The surface in front of us is a patch of CENP-V/GFA domain-containing protein, a bacterial protein, and the binder lying across it is a nanobody. The patch has three parts: a greasy pocket lined by tryptophans, a strand where an arginine and a glutamate stand close together, and a loop that offers a proline and some glycines. Everything I show you, structures and outcomes alike, is computed by a model; nothing has been measured.

Here is the target: MSESSIHGGCLCGAVTFEVEPPFKLMAHCHCSRCRKGTGTGHATNLAVDAGQLRWLSGEEAITRYELPTAKSFGKWFCSHCGCPVPRLRRGGKIMIVPAGSLDTAPPMSPTDHIFWGSRAPWGCASGGLPTHDEYPASW

And here is the nanobody we start from: QVQLQESGGGLVQAGGSLRLSCAVSGILVSKNFTYWYRQAPGKQRELVAIISDRGIPDYADSAKGRFTISRDNTKNTVYLQMDNLKPEDTAVYYCNASTLSEGYWGQGTQVTVSS

A model of the two together, with the target as the first chain:
């Protein structure tokens, strides 16, 4: 089962998708954009190749915002319920998948806290993971 | 098959203007996001301008007030009007289009601004 597709969607069910293995990367991002984009202390995202994600329904309900002052930040969401959905990173090769949009747990856990210096002072974060000012060098 | 083809680059003196075009086939510019990027020698590719699927433009700080992105849905073409050009605008300019699943790039067009 760890090698099977994982389904996801928005809260209202209008947008649905599936993500095929393998899963490259899962991390907690504390940057100010991720905090504003989620409304929480951090985002938790998977990164997969764009071809690993397949939209199953509701593509017409997806609204996209792209922040021009960032290298690669956008917010794609369901126009009906406002929930974040996967977004294509600029360049078109990588899909960023909000972990909370998955219906079942992926077969991995977050490995890193990135943009740690930007974390919310009220935020709570799991201990024992490496923290980075931006990205790990190994990425 | 999706293709993006940039044109309109060239040599221009500082203070001058150029209009770049990105002719798109295989997808509709009215249904997708289209971007202009540029890459100067020895530098990373940087975003210049965005036009959303709804036709709403947005700009990086370096382009605000001098550049205008627009589109013509009947010609399926996106434009970048560049005014008051400066030598630091010298770069290869790339058109990029993004569907919900995939990004597509053109080959680029050279813009050279002499002082």
């Amino acid at each position: 089962m760890s090698e099977s597709s994982i389904h996801g969607g928005c809260l209202c069910g209008a947008v649905t998708f599936e993500v095929e293995p393998p899963f490259k990367l899962m991390a907690h991002c504390h940057c100010s954009r991720c905090r504003k984009g989620t409304g929480t202390g951090h985002a938790t995202n998977l990164a997969v190749d764009a071809g690993q994600l397949r939209w199953l329904s509701g593509e017409e309900a997806i609204t996209r915002y792209e922040l021009p002052t960032a290298k690669s930040f956008g917010k794609w969401f369901c126009s009906h319920c406002g929930c974040p959905v996967p977004r294509l990173r600029r360049g078109g090769k990588i899909m960023i998948v909000p972990a909370g949009s998955l219906d079942t747990a992926p077969p991995m856990s977050p490995t890193d806290h990135i943009f740690w210096g930007s974390r919310a002072p009220w935020g709570c974060a799991s201990g024992g993971l490496p923290t980075h000012d931006e990205y790990p060098a190994s990425w | 098959q999706v293709q993006l083809q940039e044109s309109g680059g060239g040599l221009v003196q500082a203070g001058g203007s150029l209009r770049l075009s990105c002719a798109v086939s295989g997808i509709l510019v009215s249904k997708n996001f289209t971007y202009w990027y540029r890459q100067a020698p020895g530098k990373q590719r940087e975003l210049v301008a965005i036009i959303s699927d709804r036709g709403i433009p947005d700009y990086a700080d370096s382009a605000k007030g001098r550049f205008t992105i627009s589109r013509d849905n009947t010609k399926n073409t996106v434009y970048l009007q560049m005014d008051n050009l400066k030598p630091e605008d010298t770069a290869v300019y790339y058109c990029n289009a993004s569907t919900l699943s995939e990004g597509y790039w053109g080959q680029g067009t050279q813009v050279t601004v002499s002082s």

Residues are counted straight along each chain, so these are not the usual antibody numbers.

In the starting design, Leu100 of the binder's CDR3 fills the pocket, against the target's Trp55, Glu59, Ile62, Arg64 and Trp76. The binder's Phe33 and Tyr35, both in CDR1, lie along the target's strand at Arg64 and Glu66. Ile50 and Asp58, from CDR2, reach the target's Pro68, and the framework residue Trp105 holds the loop at Gly91. This is our first incumbent.

The first variant carries two mutations in CDR2, D53Y and D58L. In the incumbent, Asp53 comes near the target's Arg64 without settling on it, while Asp58 rests against the target's Pro68. What would you expect? Against the target, D53Y with D58L makes for a much worse binder, by prediction. The model finds no placement it trusts, so there are no new contacts to read. Both mutations remove a negative charge, which may matter beside an arginine, but the pair can't be pulled apart here. The starting design stays.

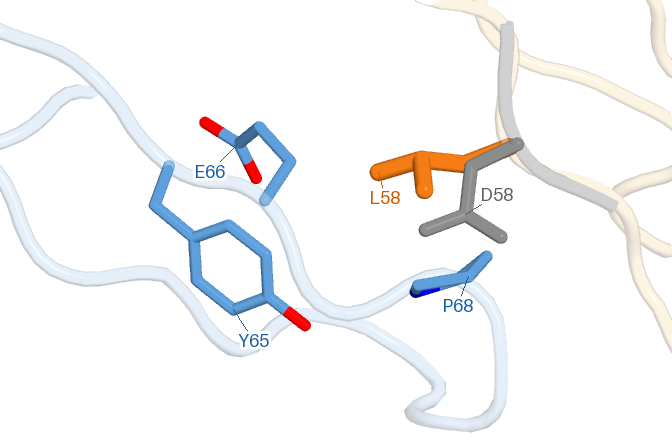
The D58L mutation, with the old side chain in gray, the new one in orange and the target's Tyr65, Glu66 and Pro68 in blue. Each close-up shows one of several predicted models, with close polar atoms joined by dashes; the description keeps to bonds found in a majority of the models.

Next is Y35D, in CDR1. The incumbent's Tyr35 lays its ring against the target's Glu66. Flagging Y35D: probably looser than the running best, the model says. Asp35 finds no lasting partner on the target, and the backbone hydrogen bond from the binder's Thr99 to the target's Arg64 goes too. The likely reason is charge, since an acid now faces an acid. The starting design holds.

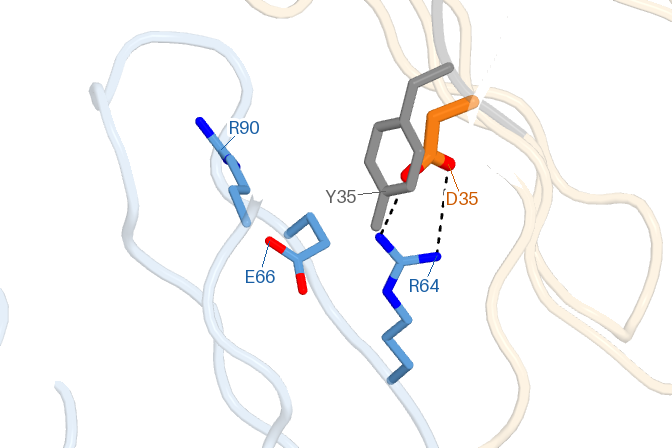
The Y35D mutation, near the target's Arg64, Glu66 and Arg90.

Now I50F, in CDR2. Ile50 sits against the target's Glu66 and Pro68. I50F appears to improve binding to the target, in the model's estimate. Phe50 touches the same two residues. Around it, the binder's Asp53 forms a salt bridge with the target's Arg64, Lys31 adds a backbone hydrogen bond to that arginine, and Tyr37 settles on the target's Arg90. The binder's Ser101 loses its hydrogen bond to the target's Trp55. A plausible reading is that the larger aromatic surface suits the proline. I50F is carried forward as the new incumbent.

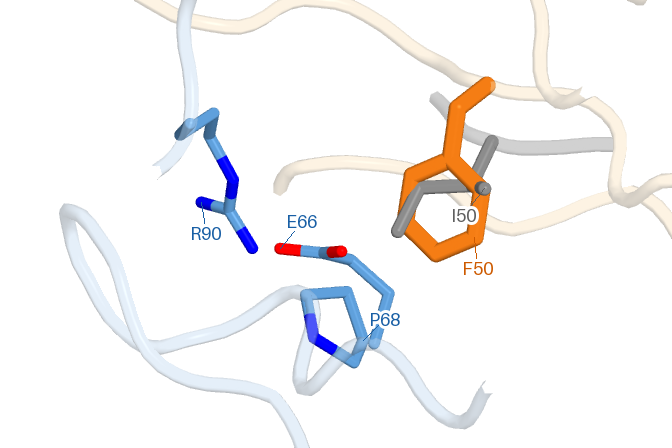
The I50F mutation, facing the target's Glu66, Pro68 and Arg90.

On that background comes N32Y, in CDR1. Asn32 only grazes the target's Arg64. Against the target, N32Y makes for a far worse binder, as predicted, and the model can't place the complex with any assurance. Tyrosine is much bulkier than asparagine, so crowding is a fair guess, but no contacts are there to confirm it. The I50F design remains the incumbent.

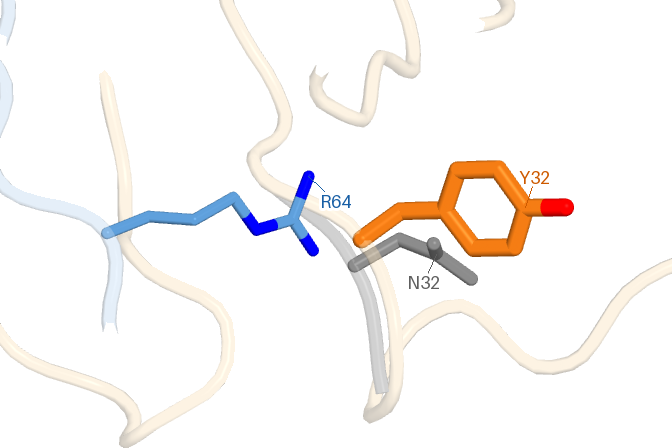
The N32Y mutation, laid onto the earlier design's pose beside the target's Arg64.

D58L returns, this time alone. Asp58 still leans on the target's Pro68. Flagging D58L: probably looser than the running best, again a prediction. Leu58 keeps its hold on the proline, while the binder's Tyr37 lets go of the target's Arg90. So a greasy side chain on a proline, which sounds ideal, doesn't help. Perhaps the acid's negative charge is worth more here than extra grease, though the contacts show no charged partner for it. The incumbent stands.

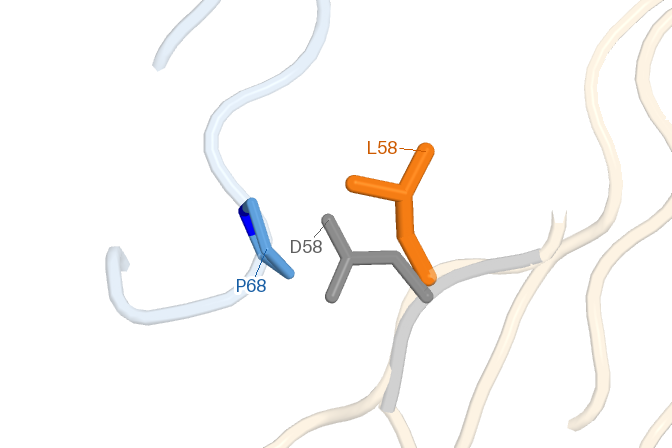
The D58L mutation in the I50F design, against the target's Pro68.

Then F33P, in CDR1. Phe33 spreads its ring over the target's Arg64 and Glu66. F33P appears to impair binding to the target, and badly, according to the model. Pro33 merely brushes Arg64. The neighbors rearrange: the binder's Asn32 now hydrogen bonds to Arg64, Ser101 to the target's Trp55, and Tyr35 moves from the target's Glu66 to its Arg90, while Thr99 gives up its backbone bond to Arg64. Those gains evidently don't pay for what is lost, most likely the broad aromatic face. No change of incumbent.

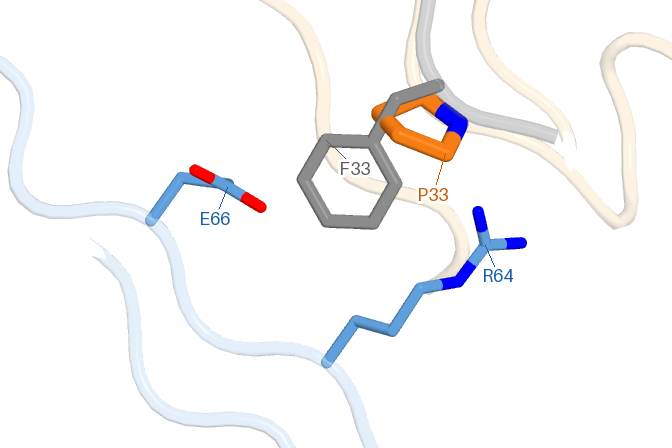
The F33P mutation, over the target's Arg64 and Glu66.

The next variant has two mutations, Y35F in CDR1 and G103S in CDR3. Tyr35 lies on the target's Glu66, and Gly103 shares a backbone-to-backbone hydrogen bond with the target's Gly92. Against the target, this pair makes for a better binder, the model predicts. Phe35 now covers both Glu66 and Arg90, Ser103 rests on the target's Gly91, and the binder's Gln44 picks up a hydrogen bond to the target's Lys71. Yet the bonds that Lys31 and Asp53 made to Arg64 are gone, so that salt bridge seems dispensable. Losing a hydroxyl may let the ring sit more easily between its neighbors, but the two mutations came together and neither can claim the credit. Both are carried forward.

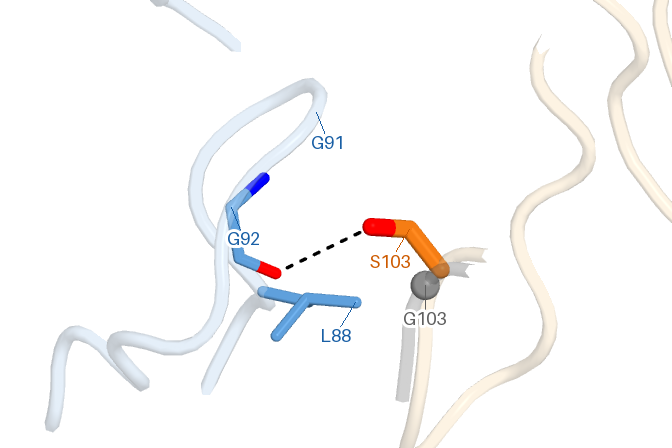
The G103S mutation, near the target's Leu88, Gly91 and Gly92.

With that as incumbent, we come to F33Y. Phe33 is still on the target's Arg64 and Glu66, and this mutation adds a single hydroxyl to its ring. Flagging F33Y: probably much looser than the running best, in the model's view. No reliable pose comes back. The ring itself is kept, so the added polar group is the natural suspect, perhaps because it has no comfortable place in the packed interface. The incumbent is unchanged.

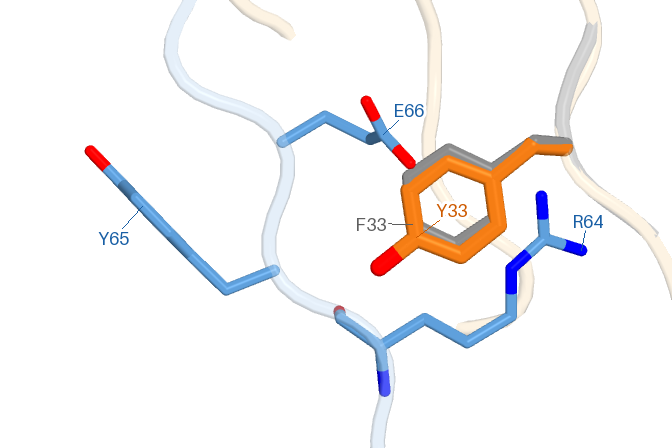
The F33Y mutation, laid onto the earlier design's pose by the target's Arg64, Tyr65 and Glu66.

Back to CDR2 with F50D. Phe50 covers the target's Glu66 and Pro68. F50D appears to impair binding to the target severely, by the model's reckoning, and the complex can't be positioned credibly. Aspartate gives up the aromatic surface and sets a negative charge near Glu66, and either could be to blame. Phe50 stays.

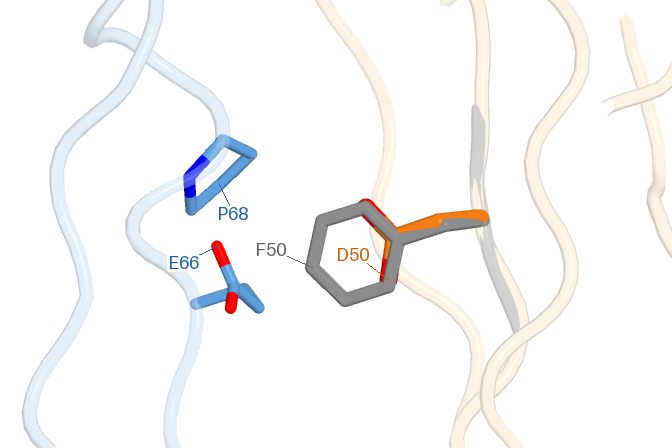
The F50D mutation, laid onto the earlier design's pose at the target's Glu66 and Pro68.

Over to CDR3 for S98D. Ser98 hydrogen bonds to the target's Arg64 twice over, through its backbone and through its side chain. Against the target, S98D makes for an essentially unchanged binder, the prediction goes. Asp98 keeps the backbone bond, but its side chain now hydrogen bonds to the backbone of the target's Gly91 and lies against Leu88. The binder's Lys31 also regains its backbone bond to Arg64. It looks like a trade of one set of polar contacts for another. With no gain, the incumbent keeps its serine.

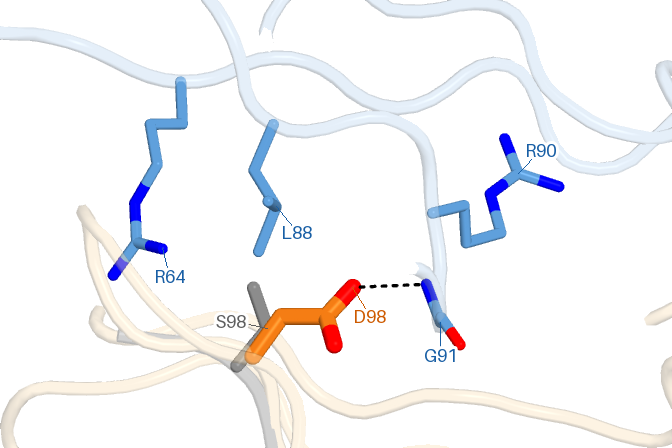
The S98D mutation, among the target's Arg64, Leu88, Arg90 and Gly91.

Another pair in CDR3: L100F and E102G. Leu100 is the pocket residue, enclosed by the target's Trp55, Glu59, Ile62, Arg64 and Trp76, with a backbone hydrogen bond to Trp55 as well. Glu102 just reaches the target's Leu88. Flagging L100F with E102G: probably far looser than the running best, on the model's evidence. The pose is lost. Phenylalanine is greasy too, but larger, and the pocket may not have room for it; the glycine's share in this is unknown. The incumbent survives.

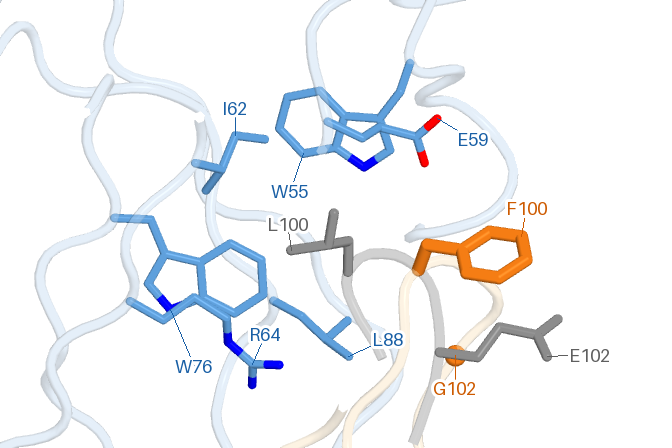
The L100F and E102G mutations, laid onto the earlier design's pose with the target's Trp55, Glu59, Ile62, Arg64, Trp76 and Leu88.

Now F35M in CDR1 together with Y59R in CDR2. Phe35 bridges the target's Glu66 and Arg90, and Tyr59 sits at the margin, just reaching Pro68. F35M with Y59R appears to impair binding to the target, by a large predicted margin. Met35 keeps Arg90 but drops Glu66, and Arg59 is as marginal as the tyrosine was. Losing the flat ring at position 35 is the change we can see, though the arginine may contribute. Neither is kept.

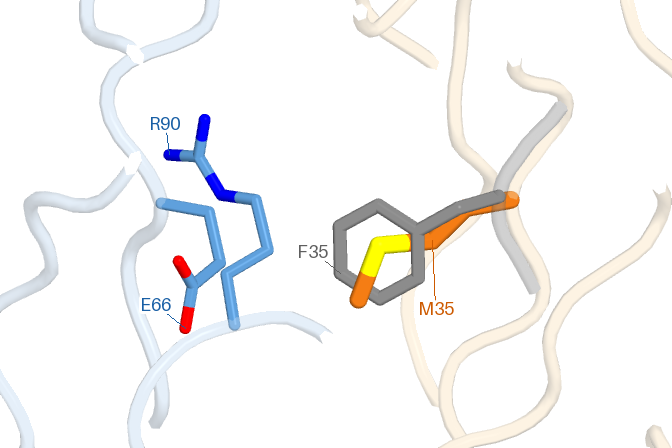
The F35M mutation, between the target's Glu66 and Arg90.

D58L comes round once more, now on the improved background. Asp58 is on the target's Pro68, as before. Against the target, D58L makes for a worse binder, the model again predicts. Leu58 touches the same proline and no other contact shifts, so the contacts alone don't explain the loss. A missing negative charge remains the simplest guess. Asp58 stays.

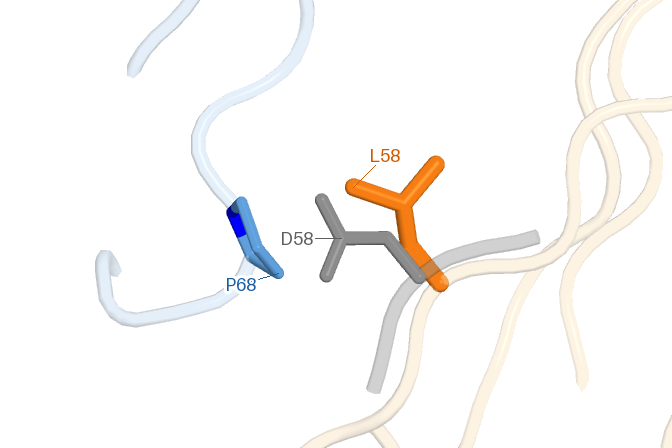
The D58L mutation in the updated incumbent, at the target's Pro68.

F50Y is the companion to F33Y: one hydroxyl added to a ring, here the one on the target's Glu66 and Pro68. Flagging F50Y: probably far looser than the running best, as modelled. Once more there is no dependable pose. The added polarity may be poorly tolerated here as well. The incumbent keeps Phe50.

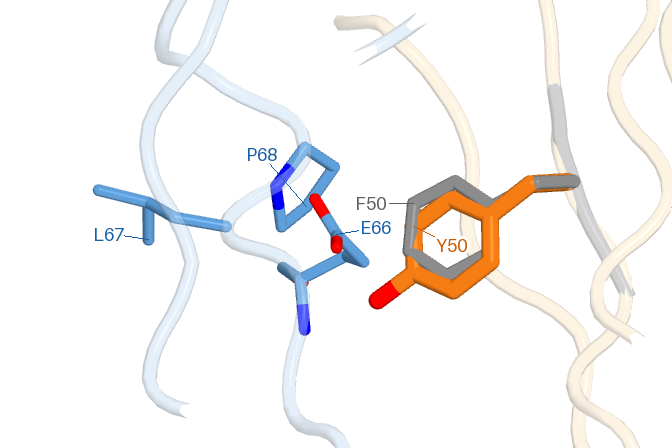
The F50Y mutation, laid onto the earlier design's pose near the target's Glu66, Leu67 and Pro68.

Two more CDR3 mutations arrive together, N96F and L100R. Asn96 skims the target's Gly91, and Leu100 is in its pocket. N96F with L100R appears to impair binding to the target drastically, the model suggests, and no pose can be relied on. A long, charged side chain is a poor match for a pocket lined with tryptophans and isoleucine, and Arg64 is there to repel it. How much Phe96 adds can't be told. The incumbent goes on.

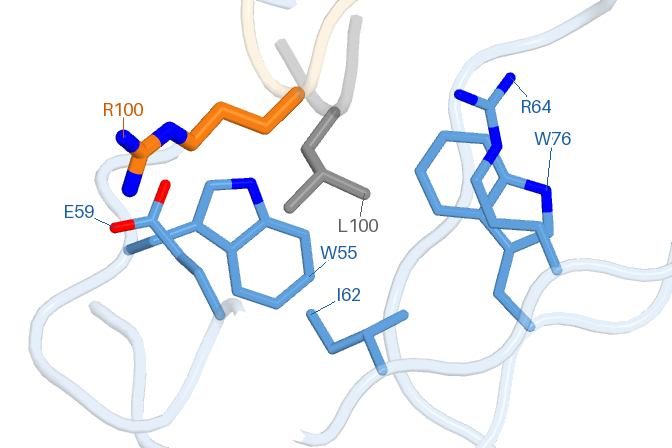
The L100R mutation, laid onto the earlier design's pose in the pocket of the target's Trp55, Glu59, Ile62, Arg64 and Trp76.

Here is a gentler question for position 58: D58E, which lengthens the side chain and keeps the charge. Asp58 touches the target's Pro68. Against the target, D58E makes for a binder that is predicted to be about as good as before. Glu58 still meets the proline, though the binder's Gln44 loses its hydrogen bond to the target's Lys71. That fits the idea that the charge is what counts. A tie changes nothing, so Asp58 remains.

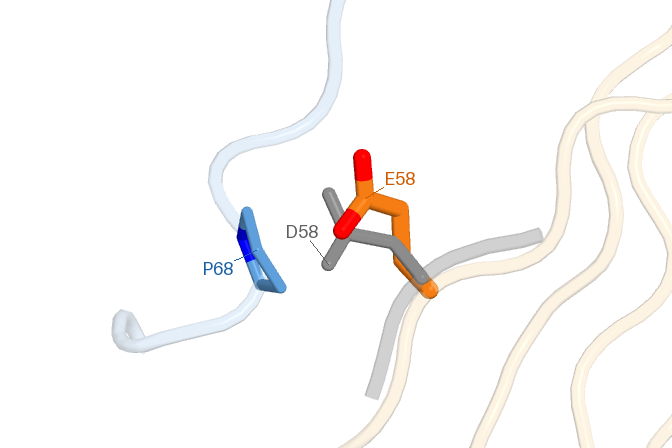
The D58E mutation, against the target's Pro68.

Finally T99L and S101K, on either side of Leu100. Thr99 lightly meets the target's Arg64, Trp76 and Leu88, and Ser101 hydrogen bonds to Trp55. Flagging T99L with S101K: probably much looser than the running best, in the computed ranking. The model can't settle on a pose. Two small polar side chains have become larger ones, one of them charged, and crowding around the pocket is a reasonable inference, but the two can't be separated. The incumbent stands.

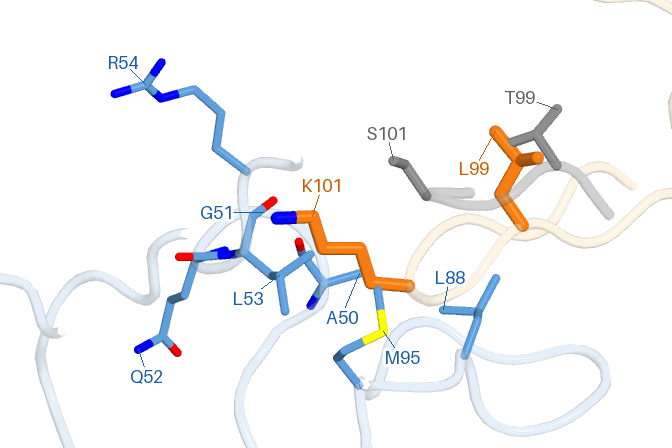
The T99L and S101K mutations, laid onto the earlier design's pose near the target's Ala50, Arg54, Leu88 and Met95.

So the best design overall is the one with I50F, Y35F and G103S, predicted to be far better than the start: QVQLQESGGGLVQAGGSLRLSCAVSGILVSKNFTFWYRQAPGKQRELVAFISDRGIPDYADSAKGRFTISRDNTKNTVYLQMDNLKPEDTAVYYCNASTLSESYWGQGTQVTVSS

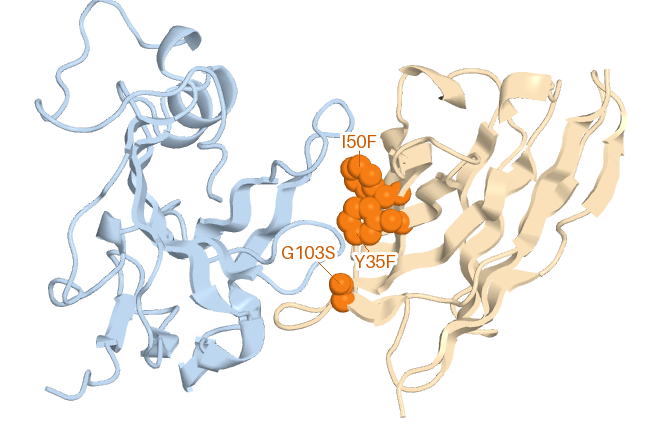
The whole final complex, with the target in pale blue, the binder in pale orange and the changed side chains as orange spheres.

What does this target want from a binder? The predictions favor a leucine at position 100, in the pocket between the target's Trp55, Ile62 and Trp76. Phenylalanine and arginine both fared badly there, though each came with a second mutation. Along the strand and the proline, they favor plain phenylalanine at 33 and 50. At both positions a tyrosine was enough to lose the pose, and at 50 isoleucine worked, but less well.

Position 35 also seems to want a flat, uncharged ring over the target's Glu66 and Arg90. Phenylalanine is the best seen, with the caution that it arrived alongside G103S. Position 58 favors an acid: glutamate matches aspartate, while leucine falls short every time, even with the proline contact intact. Position 98 is more forgiving, since serine and aspartate come out level.

As for what to avoid, the predictions speak against an acid at 35 or 50, close to the target's Glu66, and against a bulky tyrosine at 32. They also advise caution with larger side chains at 99 and 101, where only the pair was tested. And a new contact is not a gain in itself: F33P collected several and still fell far behind.